# Shaping a minibinder against a bacterial STAS domain protein

The target is a bacterial STAS domain-containing protein.

Target sequence: MTKENYTENMLTIEVEESEEVINIKLLGKSIDRTPGAFITPILNRALEKSSADKKELVLNFLDLKFMNSSTVAPLVKILDRAKRGDNRVTILYHKNLNWQELSFSALIVFQTRDQRIQIKGI

Starting minibinder: QEEEEELEEFLKFFEEFFEELDEIFKNNKDPDPEQLRKFKKTIKKLYKARAEVNPEEKEFFEEFLKELQ

Predicted starting complex, target first:
Amino acid sequence: MTKENYTENMLTIEVEESEEVINIKLLGKSIDRTPGAFITPILNRALEKSSADKKELVLNFLDLKFMNSSTVAPLVKILDRAKRGDNRVTILYHKNLNWQELSFSALIVFQTRDQRIQIKGI
Amino acid sequence: QEEEEELEEFLKFFEEFFEELDEIFKNNKDPDPEQLRKFKKTIKKLYKARAEVNPEEKEFFEEFLKELQ
């Protein structure tokens, strides 16, 4: 099991890899106007490793307090890439937080019928 | 080509949708009932569009339409 932390501005991304799962947890607030330079390389590397090692990629938003609209573009691009590839991806979000429920309900369009890509409210 | 057009349409839709959410939530506000209804209506339109374009996923997205109230 490996654990890495990346912090920029008020956003922390924790990457924890086990034998079966690559777990990416977002914490704090994503308020940067151009967060893609920070987020995209981390998520792309995780997608590539999840495919190469055949591990599930879990994106955990449960502790994220806020994300702005600029943060959505890198997320949409990662989900689109995963949908077109062979990745198994699960997004976890807090359905009792209004901003997360609205945000992730819109992203449900990336879910696949075979549940290879799942967006789950908890 | 079709895949690139689909991604660009999603990005445009999500930019507009999330900028509106930003305006509400940046001041620690919750949406009022009218704003909430508007956002849910927009999400329902998105689900219906996906169900119409992808027949193999139609039943899947129609299930989410029932859950979205």

Every structure and every effect on binding described here is computed, not measured.

## Helix 3 and the loop before it

Round 1 makes F60M in the binder's third helix, where Phe60 rests against the target's Gln111 and Thr112. Predicted affinity increases. Met60 lies against the target's Arg113 instead, and a flexible chain may fit this polar loop more easily than a rigid ring. The variant becomes the incumbent, the best design so far and the base for further mutations.

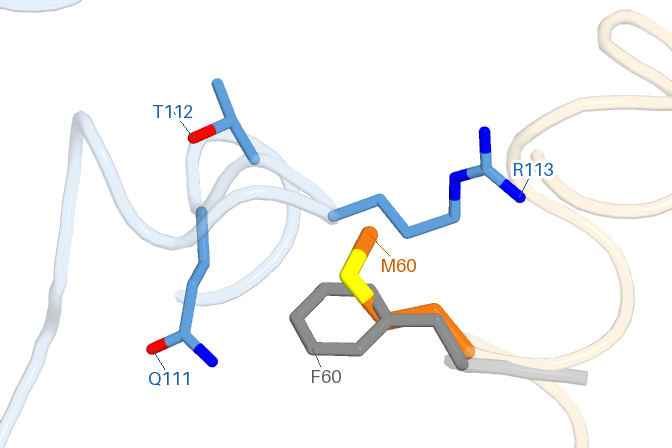
F60M beside the target's Gln111, Thr112 and Arg113, with the old side chain in gray, the new one in orange and target residues in blue. Only one of the repeated predictions is pictured each time, with dashes for its possible hydrogen bonds; the discussion ignores those that don't recur across predictions.

Round 2 tries E57I in the preceding loop, where the binder's Glu57 forms a salt bridge with the target's Lys83. The variant comes out far behind in the prediction and is dropped. It cannot be placed on the target with confidence, so its contacts are unknown, but losing the charge pair is a plausible cause.

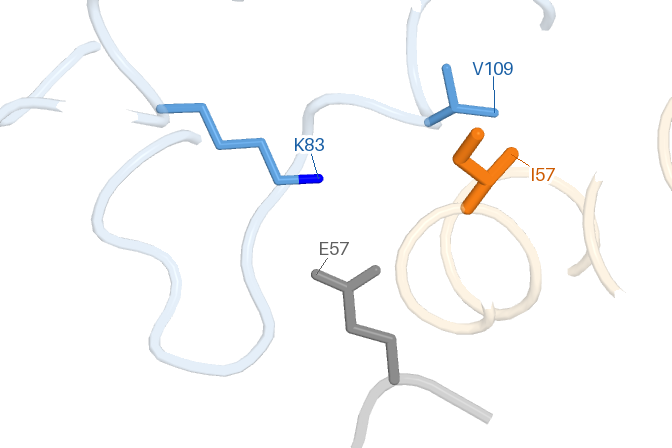
E57I overlaid on the earlier design's pose, with the target's Lys83 and Val109.

## Helix 1 and the binder's loops

In round 3, D22P replaces a helix 1 aspartate that touches the target's Asn68 and Ser69. Predicted affinity decreases sharply, and the incumbent stays. No reliable binding arrangement emerges. Proline lacks the backbone NH that helical hydrogen bonding needs, so it probably distorts this stretch of the binder.

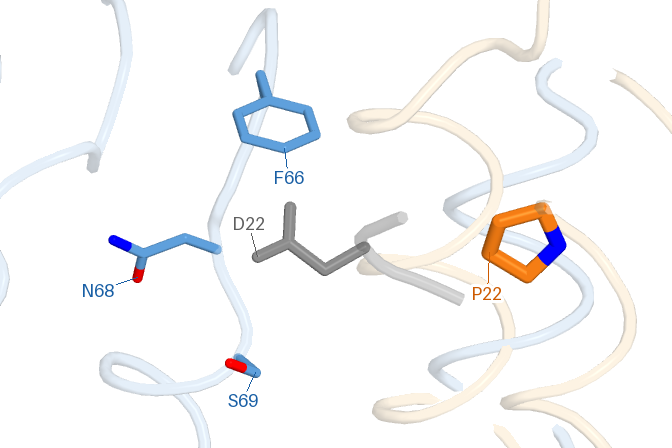
D22P overlaid on the earlier design's pose, near the target's Phe66, Asn68 and Ser69.

Round 4 brings D30E to the loop after helix 1, where Asp30 leans on the target's Asn98 and hydrogen bonds to it. This is a better predicted binder and becomes the incumbent. Glu30 keeps the hydrogen bond without the close packing, while the binder's Met60 loses touch with the target's Arg113. The extra methylene may let the bond form at a more comfortable distance.

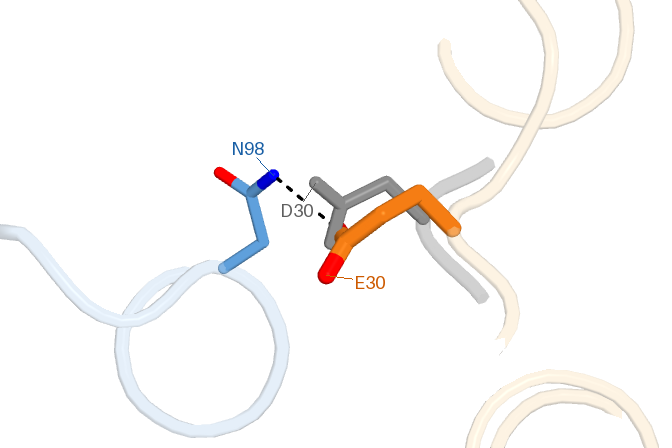
D30E next to the target's Asn98.

Round 5 changes both ends of helix 1 with E3L/D22N. Glu3 meets the target's Arg84 through packing, a salt bridge and a backbone hydrogen bond. Asp22 touches the target's Asn68 and bonds to the backbone of its Ser69. Predicted affinity is essentially unchanged, so the pair is not adopted. Leu3 gives up only the salt bridge, while Asn22 adds contact with the target's Phe66 and a hydrogen bond to its Met67 backbone. A loss and a gain may cancel, or both may matter little.

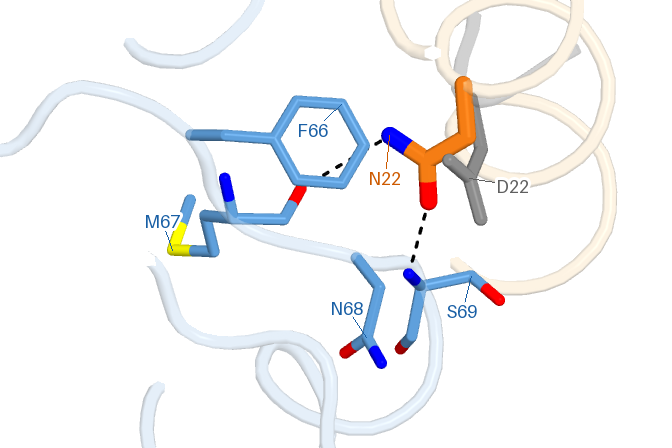
D22N with the target's Phe66, Met67, Asn68 and Ser69.

Round 6 tests F17V in the middle of helix 1, where the ring sits against the target's Ala106. The variant is expected to be a much weaker binder and is set aside. Val17 only grazes Ala106, and the binder's Phe18, Asp22 and Phe25 lose their packing against the target's Leu107, Asn68 and Phe66, respectively. A small alanine on the target seems to need a large partner to keep the helix seated.

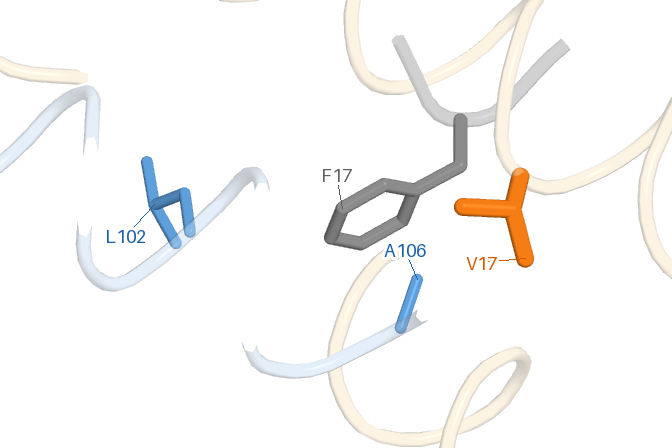
F17V near the target's Leu102 and Ala106.

Round 7 introduces N54F in the loop between helices 2 and 3, at a residue with no lasting target contact. Predicted affinity decreases, and Asn54 stays. The phenylalanine finds no steady partner either. Elsewhere, the binder's Glu57 gains contact with the target's Arg113, but hydrogen bonds from binder Glu3 to target Arg84 and from binder Asp22 to target Ser69 disappear. The effect looks indirect, perhaps through a change in loop shape.

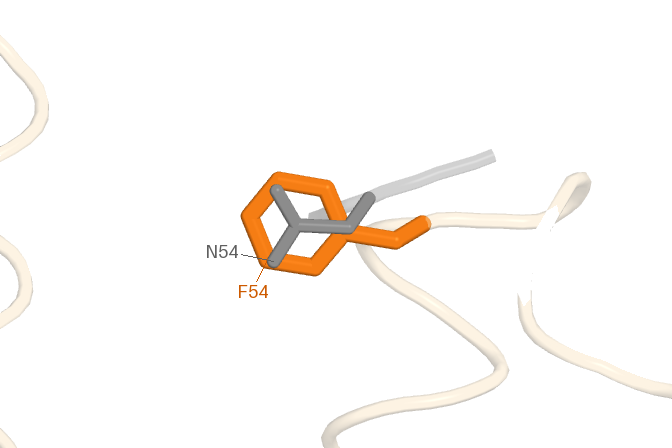
N54F, with no target residue close enough to be drawn.

Round 8 returns to helix 1 with L21N, at a leucine that contacts the target's Leu102. The mutation is predicted to destabilize the complex severely and is rejected. The variant has no dependable placement on the target. Asparagine is close to leucine in size, so the likely problem is a polar amide in a hydrophobic contact.

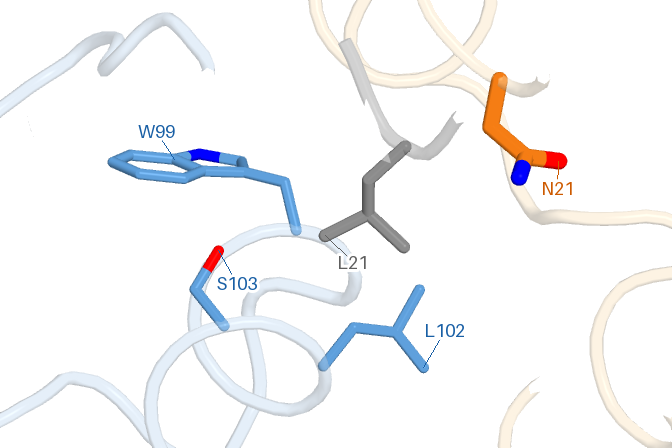
L21N with the target's Trp99, Leu102 and Ser103.

## The charged rim and the hydrophobic center

Round 9 combines K26R/R50L. Lys26, in helix 1, just brushes the target's Phe66. Arg50, in helix 2, lies against the target's Val109 and near its Lys83, another positive charge. The result is a far poorer predicted binder, and neither mutation is kept. Its position on the target is too uncertain to read contacts from, so the blame cannot be assigned. Any benefit from removing the charge repulsion fails to carry the pair.

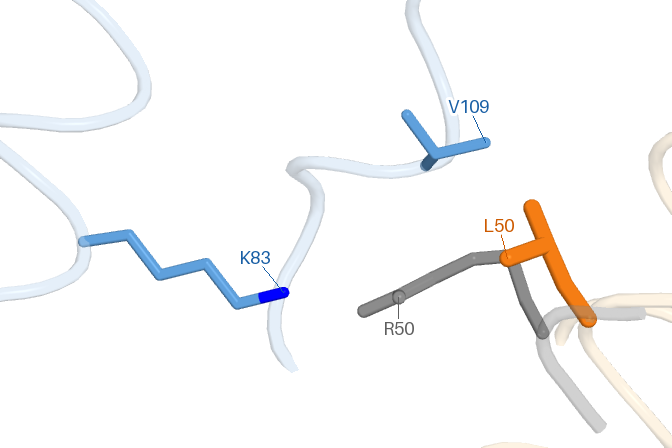
R50L beside the target's Lys83 and Val109.

Round 10 makes F14I/D22N in helix 1. Phe14 reaches the target's Val76, Ala106, Leu107 and Phe110, while Asp22 meets the target's Asn68 and Ser69 backbone. The pair comes out ahead in the prediction, and both mutations join the incumbent.

Ile14 covers a smaller patch, the target's Val72 and Leu107, and Asn22 again adds the target's Phe66 and Met67. Unlike aspartate, its side chain can donate a hydrogen bond to a backbone carbonyl. The surroundings shift too: binder Phe10 reaches target Val76, and binder Leu46 replaces Ile43 against target Ala106. Binder Phe18 leaves target Leu107, and binder Glu3 loses its backbone bond to target Arg84. Repacking and the added hydrogen bond may both help, but neither mutation is tested alone.

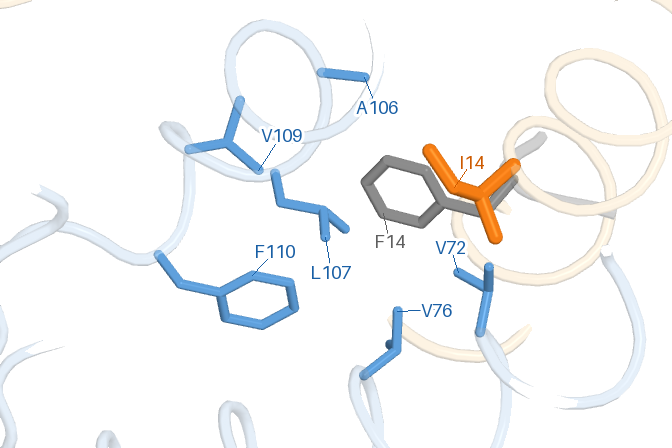
F14I among the target's Val72, Val76, Ala106, Leu107, Val109 and Phe110.

Round 11 tries F25I near the end of helix 1, where the ring lies against the target's Asn98 and Trp99. The variant is expected to be a weaker binder, so Phe25 remains. Ile25 keeps Trp99 but trades Asn98 for the target's Phe66. Although binder Leu36 picks up Asn98, the binder's Ile14, Leu21 and Leu46 part from the target's Leu107, Ser103 and Ala106, respectively. A flat ring probably fits beside the tryptophan better than a branched chain does.

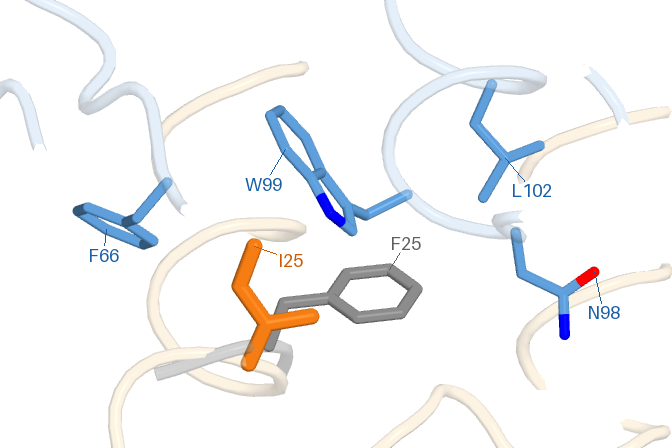
F25I with the target's Phe66, Asn98, Trp99 and Leu102.

Round 12 pairs F10L/E59D. Phe10, in helix 1, touches the target's Val76, Val109 and Phe110, whereas Glu59, in helix 3, has no regular partner on the target. The mutations are predicted to stabilize the complex, and both are carried forward.

Leu10 retains Val109 and Phe110, and Asp59 forms a salt bridge with the target's Arg113. The binder's Leu7 now reaches target Phe110, and its Leu11 and Glu15 reach target Val72. A smaller side chain may let helix 1 settle closer, the salt bridge may anchor the rim, or both may contribute.

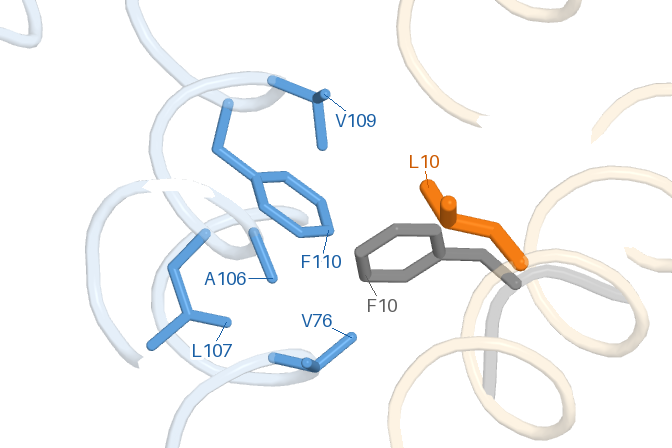
F10L near the target's Val76, Ala106, Leu107, Val109 and Phe110.

## Helix 2 and its neighbors

Round 13 tests K29G/R50M. The binder's Lys29 sits in a loop without lasting target contact, and its Arg50 still lies on the target's Val109, near Lys83. Predicted affinity decreases, leaving the incumbent in place. Met50 keeps Val109 and removes the repulsion, while binder Glu15 loses target Val72. These contacts do little to explain the result. Glycine may loosen the loop, or arginine may be more useful than it looks, since both variants lacking it fall behind.

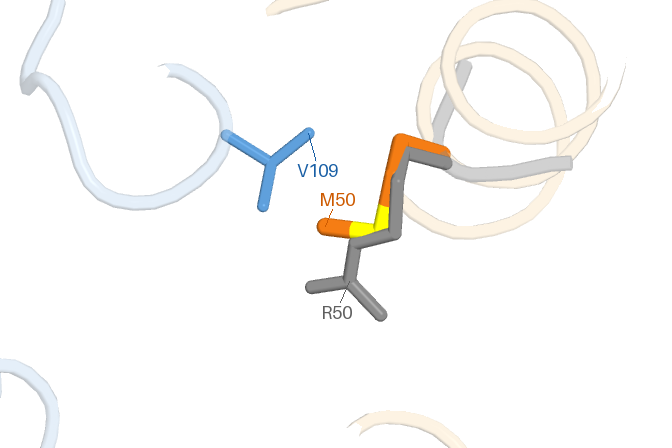
R50M next to the target's Val109.

In round 14, E6L/L46T changes a helix 1 glutamate with no steady hold on the target and a helix 2 leucine that covers the target's Ala106 and Val109. This variant falls far behind in the prediction and is discarded. Leu6 finds no partner, and Thr46 hardly reaches Val109. Binder Leu10 also loses Val109, and binder Leu11 and Glu15 lose target Val72. New contacts from the binder's Ile43, Arg50 and Met60 do not compensate. A short, polar threonine on a hydrophobic patch is the likelier cause, though it is not isolated.

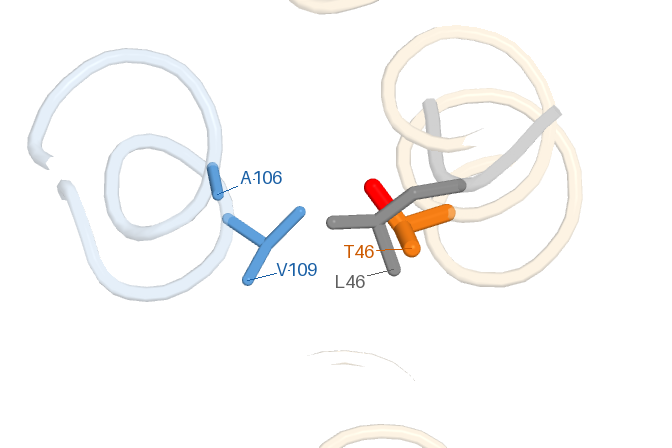
L46T with the target's Ala106 and Val109.

Round 15 makes L21V/Y47A. Leu21 contacts the target's Leu102, while Tyr47, in helix 2, spreads over the target's Ser105, Ile108 and Val109 and hydrogen bonds to the Ser105 backbone. Predicted affinity decreases steeply, and the incumbent holds. Val21 still touches Leu102, but Ala47 keeps none of the tyrosine's contacts. Binder Asn22 loses target Asn68 and Ser69, and binder Leu7 loses target Phe110, although binder Met60 gains target Thr112. Removing the tyrosine looks costly, but the valine may share the blame.

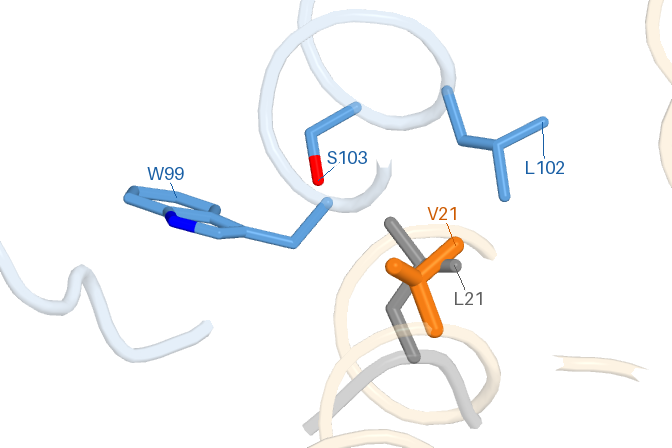
L21V, from L21V/Y47A, with the target's Trp99, Leu102 and Ser103.

Round 16 joins L21V/N54F, changing the leucine that faces the target's Leu102 and the loop asparagine that has no steady target contact. The variant is a much poorer predicted binder and is not kept. Val21 retains Leu102, and Phe54 remains unengaged. Binder Asn22 again loses target Asn68 and Ser69, and binder Lys26 leaves target Phe66, despite added contacts at the target's Ala106 and Thr112. N54F alone costs less in round 7, albeit on an earlier incumbent, which suggests that position 21 needs leucine's reach as well as its hydrophobicity.

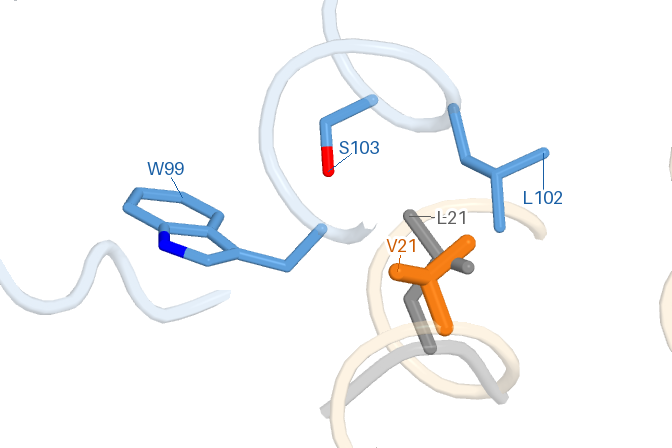
L21V, from L21V/N54F, with the target's Trp99, Leu102 and Ser103.

## The whole interface

The best design is the incumbent from round 12, carrying F10L/F14I/D22N/D30E/E59D/F60M. It is expected to be a far stronger binder than the starting design, and its interface is modelled with confidence.

Final sequence: QEEEEELEELLKFIEEFFEELNEIFKNNKEPDPEQLRKFKKTIKKLYKARAEVNPEEKDMFEEFLKELQ

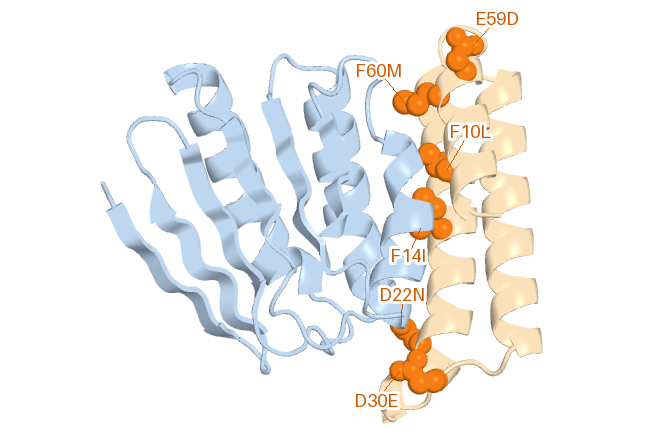
The final complex, with the target in pale blue, the binder in pale orange and side chains that differ from the start as orange spheres.

The predictions favor a continuous hydrophobic face over the target's Val72 and Val76 and its helical stretch from Trp99 to Phe110. Size depends on position. Aliphatic side chains suit binder positions 10 and 14, though each arrives with a second mutation. Positions 17 and 25 do better with phenylalanine than with the smaller branched residues tried, and position 21 favors leucine. In helix 2, paired mutations argue for keeping the bulk of Leu46 and the ring and hydroxyl of Tyr47.

Around that face, the predictions favor flexible methionine at binder position 60 and well-matched polar groups: Glu30 for the target's Asn98 and Glu57 for its Lys83. Less certainly, they support binder Asn22 against the target's Met67 and Ser69 backbone, and binder Asp59 against its Arg113.

They disfavor proline at binder position 22, polar or shortened side chains at 21 and probably 46, and phenylalanine at 54, even though that residue makes no steady target contact. Replacing the binder's Arg50 also calls for caution: despite its like-charged neighbor on the target, both variants that remove it are poorer predicted binders.